# An antibody Fv against the quinol monooxygenase YgiN

The starting design is an antibody Fv directed at YgiN from Cytophagales.

Target sequence: MALSTEQAFSQPKPQLVRMAQIVVDPAQLEAYNAALKEEIDASIRLEPGVLTLYAMSEKDNPTHITILEIYADSAAYKAHIQTPHFLKYKTGTKDMVTSLKLVETVPLIPGMKIKE

Starting design: VH: QVQLVQSGAEVKKPGASVKVSCKASGYNSDEAAISWVRQAPGQGIEWMGWILPESGKTNYAQKVQGRVTMTTDRSTSTAYMDLRSLRSDDTAVYYCARSLFFEAYGVIYVSGLQVWGQGTTVTVSS VL: DVVMTQSPLSLPVTLGQPASISCRSSQSLRDKFGLNHLNWFQQRPGQSPRRLIYKASYRASGVPDRFSGSGSGTDFTLKISRVEAEDVGFYYCMQDLKQPLTFGGGTKVEIK

Predicted complex (target, then binder):
């Protein structure tokens, strides 16, 4: 490894971490979950800048969904929302969602990763 | 759920202005837009435009371009539609409705009229 | 502008019988993802419109399953499988693929 301190310790750009808090029309829940799965699978496979889209529902209230979103930077997020798979999901599910809150966050422990 | 409550009926003379309010309660979407439509007596429904409450961006239908101003007051969750230079053919019931939007490629896509206000009758006569 | 044409303009119905309303658009309402941007609204006498159907075939929340939508591209249909007294009023289609948003001329449903 080179001994240049500047090469060894360049600062990465801050990750963009968000939560989407979603309530889904119960009559459309199955269709919504299928669309969400398709979008997340494509995002993780096709976009290196999408680090995590971790979707979960409340155990006893499956219409209440939270997605933890981690992007490499804000540019990765901007690219993500312009992809065909995101636009298909957004266009197809917008009317199935009865409540949407987008929560900006600050990571409490920088550099955390979801361990395999 | 979202409810939209509009201001009361108005009677105006030709050449005057009217400002209709639309107060949202129970609002739970960060991607909401407010659309305005009108329905003249015995006629169909005509779209007038939309406003994005967060940014204040608007888009107006050609027929009312130049005579309409849409605004919002975020502190009261209220949208306003101000129609100037009123004519007798502006007599209609005016509705606000919740739409949803997203922005991609510099274009704002507004869709749906998912929830409607109760309507505001505006009568323009001498 | 996308022109929306409804038929019939007036639809007298017998309680308990089916009803069908047609809507045709001057341009395809099908987007590049295959989704059809066609909505149906009901306006009961003296009330504001309410949404019945979106994306051609999805029922809005709280809409009875006797209402169904079908069609693709330029031709769309709203069906009421068994008309009830509360279904009296005007029905409108609307496209939200392109701006300006445009409505059909309406269909009056009344009990004969």

All structures here are modeled, so every effect on binding is a prediction rather than a measurement. Numbering is sequential along each chain, and binder residues are marked VH or VL.

CDR-H1 hydrogen-bonds along the target strand at Ser99 to Leu102. CDR-H3 and CDR-L1 cover a helical stretch that presents Leu87, Lys90, Thr91 and Lys94, while VL Arg51 and Lys55 form salt bridges with target Asp95.

## CDR-H3 and the helical face

VH Tyr105 lies against target Gln82 and hydrogen-bonds to its backbone. The first mutant, VH p.Tyr105Phe, outperforms the starting design in silico and becomes the current lead. The ring keeps Gln82 and now reaches Leu87, suggesting that nonpolar contact is worth more here than the hydroxyl's bond.

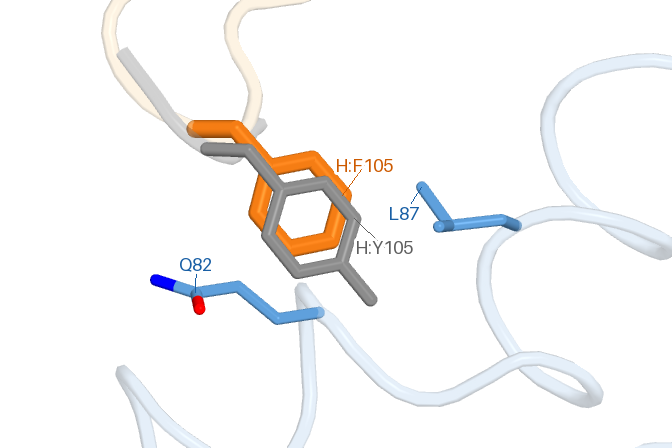
VH p.Tyr105Phe beside target Gln82 and Leu87, with the old side chain gray, the new one orange and target residues blue. Each close-up shows one of several predicted models, with close polar atoms joined by dashes; some don't hold up in repeat predictions, and the text doesn't count them.

Next, VH p.Phe105Tyr restores that hydroxyl, while VH p.Ser29Phe replaces a serine that grazes target Leu100. This mutant underperforms the current lead by a wide margin in silico and has no reliable pose. Since the starting design accommodates Tyr105, the bulky ring at VH 29 is the likelier cause.

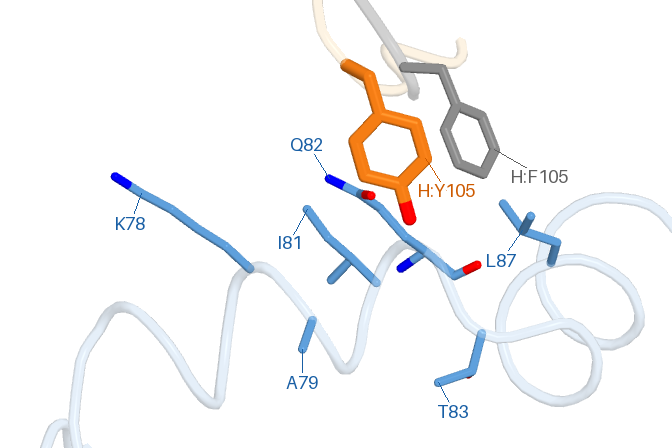
VH p.Phe105Tyr laid onto the earlier pose, near target Gln82, Thr83 and Leu87.

VH p.Phe105Leu removes the ring from target Gln82 and Leu87. It comes with VH p.Asp30Phe, at a residue bonded to the backbone of target Leu100 and Leu102, and VL p.Asp31Asn, at the fringe of target Thr91. In silico the trio underperforms severely. The complex cannot be placed with confidence, leaving no contacts to explain the loss.

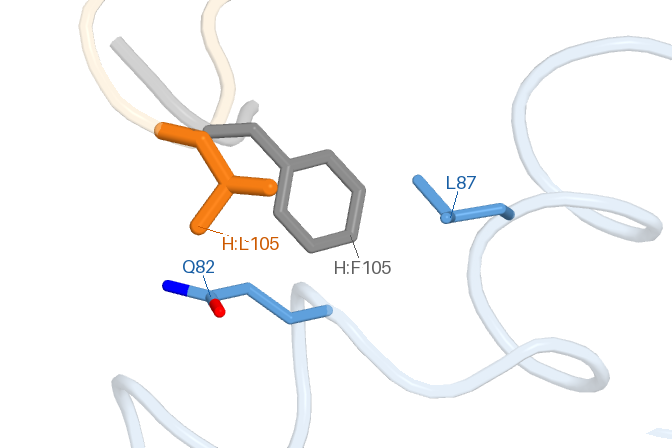
VH p.Phe105Leu laid onto the earlier pose, with target Gln82 and Leu87.

## Around target Thr91 and Lys94

VH Leu100 rests on target Lys94, VL Leu35 rests on Thr91, and VL Asp96 has no stable partner. Combining VH p.Leu100Met, VL p.Leu35Phe and VL p.Asp96Asn gives a mutant that outperforms in silico, and all three carry forward. The methionine reaches target Val97 and Leu100, the phenylalanine spans Lys88, Thr91 and Gly92, and the asparagine brushes Lys94 and Asp95. VH Ser29 and Arg98 also gain bonds to the strand's backbone. Broader packing and one less negative charge near target Asp95 may both contribute.

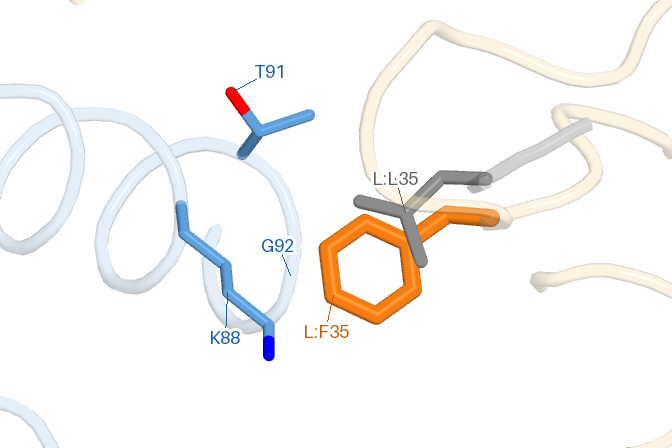
VL p.Leu35Phe with target Lys88, Thr91 and Gly92.

VL p.Phe35Leu takes that ring away again, while VH p.Ser29Asn and VH p.Arg98Ser alter the residues bonded to target Leu100 and Thr98. The result underperforms in silico. The asparagine keeps its bond, but VH Ser98 loses hold of the target and the leucine covers only Thr91. Either loss could be responsible.

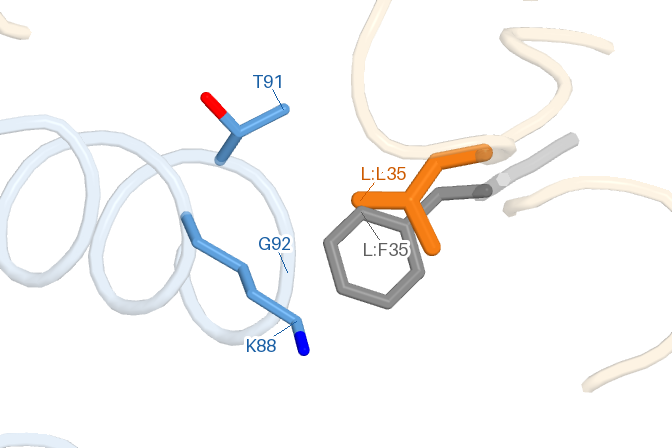
VL p.Phe35Leu with target Lys88, Thr91 and Gly92.

VH Glu31 pairs with target Lys90, VH Phe102 lies across Lys90, Thr91 and Lys94, and VL Asn96 skirts Lys94 and Asp95. With VH p.Glu31Asp, VH p.Phe102Trp and VL p.Asn96Asp, the design underperforms heavily in silico. The salt bridge survives, but the tryptophan gives up Thr91 and VL Asp96 disengages. An oversized ring or the restored charge may unsettle this region.

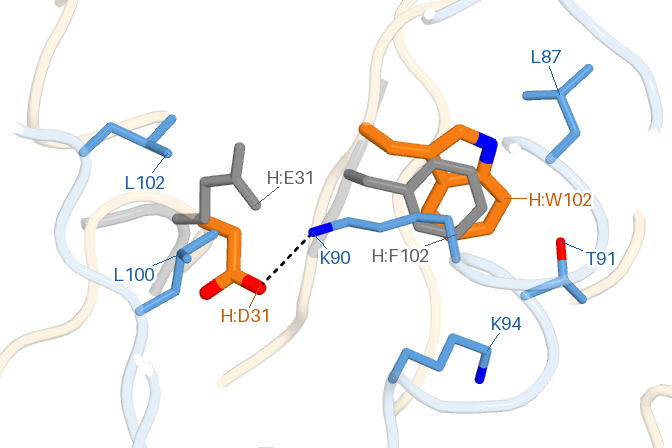
VH p.Phe102Trp and VH p.Glu31Asp near target Lys90, Thr91, Lys94 and Leu100.

VH p.Val110Ile enlarges a residue that only skims target Lys94. It roughly matches the current lead in silico and is not kept. Isoleucine makes the same glancing contact, so its extra carbon apparently finds nothing to fill.

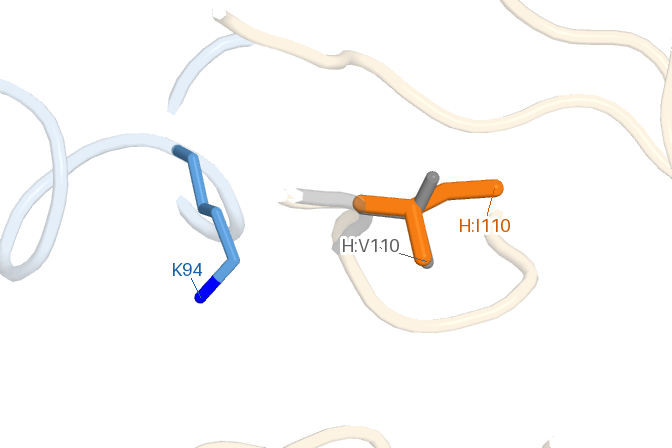
VH p.Val110Ile beside target Lys94.

## The strand and the helix beside it

VH p.Asp30Phe returns at the target strand, now with VH p.Ser111Asn, over target Lys94 and Asp95, and VL p.Arg59Thr, whose backbone bonds to target Gln28. This combination greatly underperforms in silico. The asparagine preserves its contacts, but the phenylalanine only leans on Leu102, without the strand hydrogen bonds, and the threonine loses the Gln28 bond. Both mutants carrying VH Phe30 fare badly, which casts suspicion on it without isolating it.

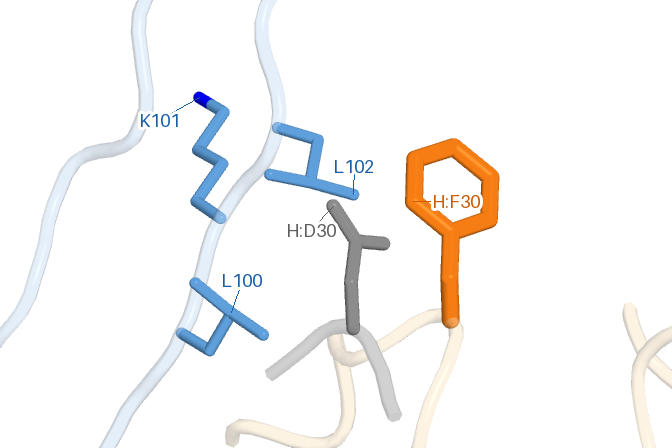
VH p.Asp30Phe along target Leu100, Lys101 and Leu102.

Three rings line the helical face: VH Phe102 on target Lys90, Thr91 and Lys94, VH Phe105 on Gln82 and Leu87, and VL Phe33 on Leu87, Lys88 and Thr91. Replacing them through VH p.Phe102Thr, VH p.Phe105Leu and VL p.Phe33Ile makes the mutant underperform sharply in silico. The threonine retains only Lys90, the leucine only Gln82, and the isoleucine loses Thr91. Smaller side chains seem unable to span this surface.

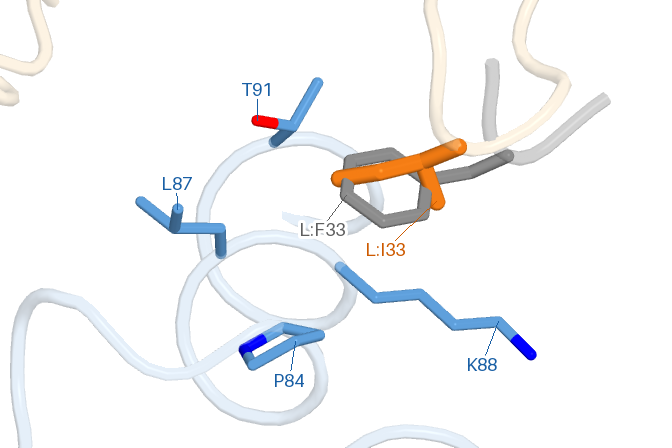
VL p.Phe33Ile near target Pro84, Leu87, Lys88 and Thr91.

## Target Asp95 and its surroundings

VH p.Ser111Ala removes a hydroxyl beside target Lys94 and Asp95. In silico the mutant is about level with the current lead, which stays. Alanine fits against both residues, so the hydroxyl looks dispensable. Some CDR-H1 contacts disappear, including the salt bridge to target Lys90, at no evident net cost.

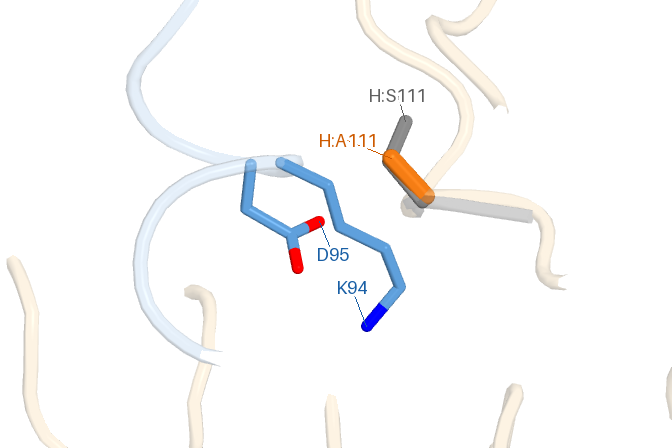
VH p.Ser111Ala with target Lys94 and Asp95.

The same VH p.Ser111Ala is then paired with VL p.Tyr58Ser, which strips a ring from target Gln28 and Met96. Again there is little difference in silico, and neither is adopted. The serine hardly reaches Gln28. As the alanine alone is neutral, this tyrosine's packing appears to add little.

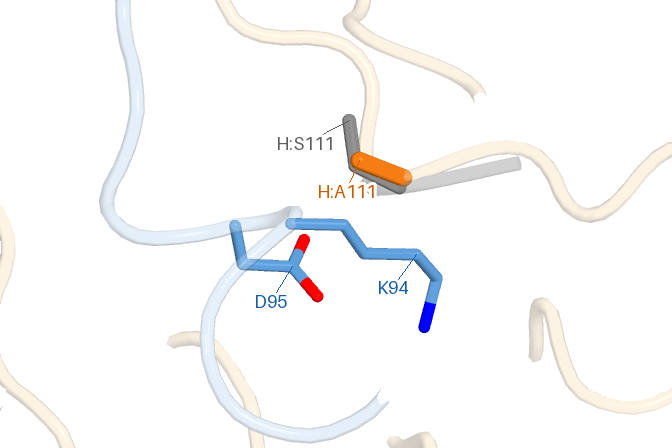
VH p.Ser111Ala, from the double mutant, with target Lys94 and Asp95.

## The VL loops and the interface rim

VL p.Phe33Lys puts a charge where the ring meets target Leu87, Lys88 and Thr91. It is joined by VH p.Val110Ser, near target Lys94, and VL p.Ser61Arg, at a residue touching target Pro26 and backbone-bonded to Asp25. The mutant underperforms badly in silico. The serine gains a backbone bond to Lys94, but the arginine loses the one to Asp25. The new lysine touches only target Lys88, a like charge and probably a poor partner.

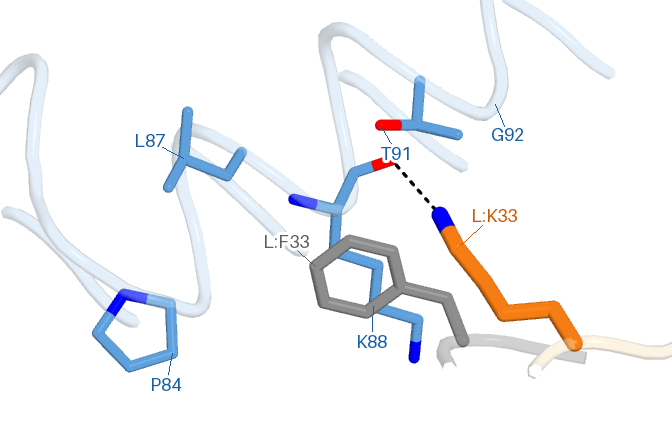
VL p.Phe33Lys near target Leu87, Lys88 and Thr91.

VL p.Phe33Leu and VL p.Ser61Gly revisit the same helical patch and the contact with target Asp25 and Pro26. Together they underperform in silico. Leucine misses target Leu87, and glycine keeps the Asp25 bond but leaves Pro26. All three replacements of VL Phe33 cover less of the helix, suggesting that the ring matters, though none is tested alone.

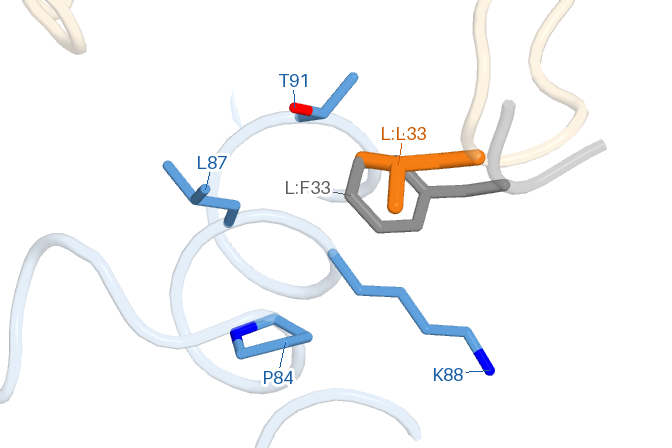
VL p.Phe33Leu near target Leu87, Lys88 and Thr91.

VH p.Ser29Gly removes the side chain bonded to target Leu100, alongside VH p.Val110Ile at the edge of Lys94. The pair performs much like the current lead in silico and is set aside. Both new residues make only faint contact, so the serine's bond seems optional.

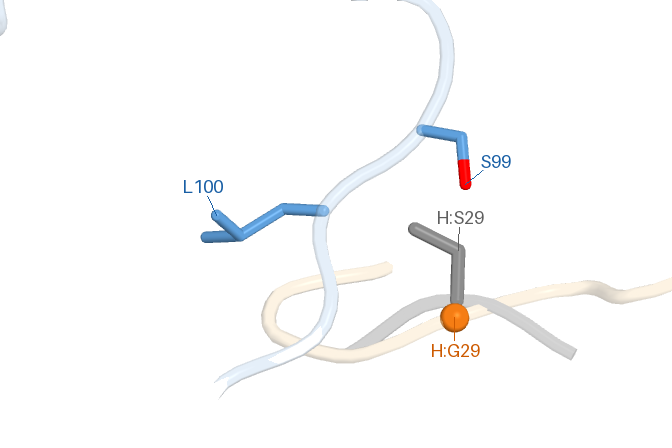
VH p.Ser29Gly near target Ser99 and Leu100.

Framework residue VL Tyr54 hydrogen-bonds to target Asp25 and contacts Gln28, Asp95 and Met96, while VL Ala60 just reaches Asp25 and Ala27. The mutant with VL p.Tyr54Met and VL p.Ala60Lys outperforms in silico and becomes the current lead. Methionine retains only Asp95 and the lysine stays peripheral, so local contacts do not explain the gain. Positive charge near Asp25 may help, as may new contacts from VL Asn96 to target Asp95 and VH Met100 to target Thr98.

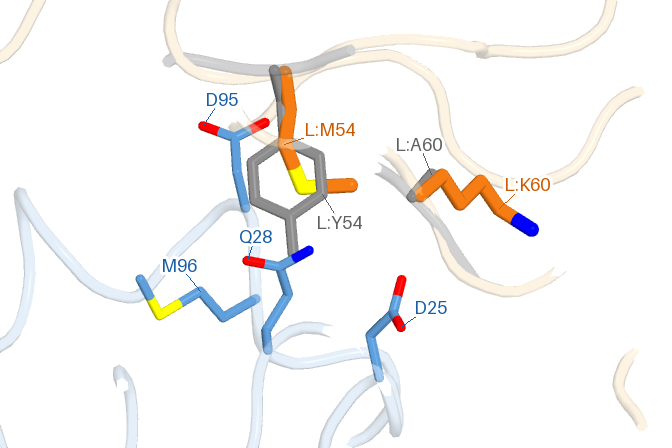
VL p.Tyr54Met and VL p.Ala60Lys with target Asp25, Gln28, Asp95 and Met96.

VH p.Val110Gln, VL p.Phe35Tyr and VL p.Ser61Ile alter residues that respectively graze target Lys94, cover Lys88, Thr91 and Gly92, and bond to Asp25. The mutant is comparable to the current lead in silico and is not retained. The glutamine's backbone bonds to Lys94 and the isoleucine settles on Asp25, Pro26 and Ala27, but the tyrosine loses Lys88. Gains and losses may cancel.

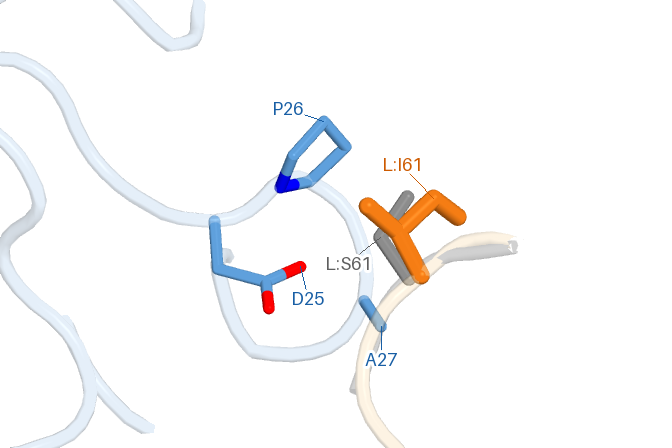
VL p.Ser61Ile with target Asp25, Pro26 and Ala27.

## The complete interface

The best design overall carries VH p.Leu100Met and p.Tyr105Phe with VL p.Leu35Phe, p.Tyr54Met, p.Ala60Lys and p.Asp96Asn. It far outperforms the starting design in silico, with a confidently modeled interface.

Final design: VH: QVQLVQSGAEVKKPGASVKVSCKASGYNSDEAAISWVRQAPGQGIEWMGWILPESGKTNYAQKVQGRVTMTTDRSTSTAYMDLRSLRSDDTAVYYCARSMFFEAFGVIYVSGLQVWGQGTTVTVSS VL: DVVMTQSPLSLPVTLGQPASISCRSSQSLRDKFGFNHLNWFQQRPGQSPRRLIMKASYRKSGVPDRFSGSGSGTDFTLKISRVEAEDVGFYYCMQNLKQPLTFGGGTKVEIK

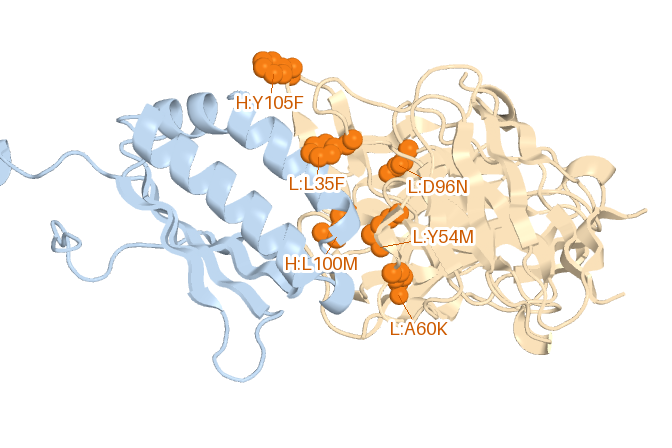
The final complex, with the target pale blue, the binder pale orange and mutated side chains as orange spheres.

The predictions favor aromatic cover over the target's helical face from Gln82 to Lys94, supplied by phenylalanines at VH 102 and 105 and VL 33 and 35. Only the preference for phenylalanine over tyrosine at VH 105 is shown in isolation. Along target Val97 to Leu102, they favor a flexible nonpolar VH Met100, with hydrogen bonds to the strand's backbone from VH Asp30 and Arg98. Target Asp95 is met by positive or neutral polar partners, VL Arg51 and Asn96.

Modest substitutions at VH 110 and 111, glycine at VH 29 and serine at VL 58 appear tolerated. The modeled results argue against bulky rings at VH 29 and 30, against shrinking the phenylalanines on the helix, and against placing a positive charge next to target Lys88.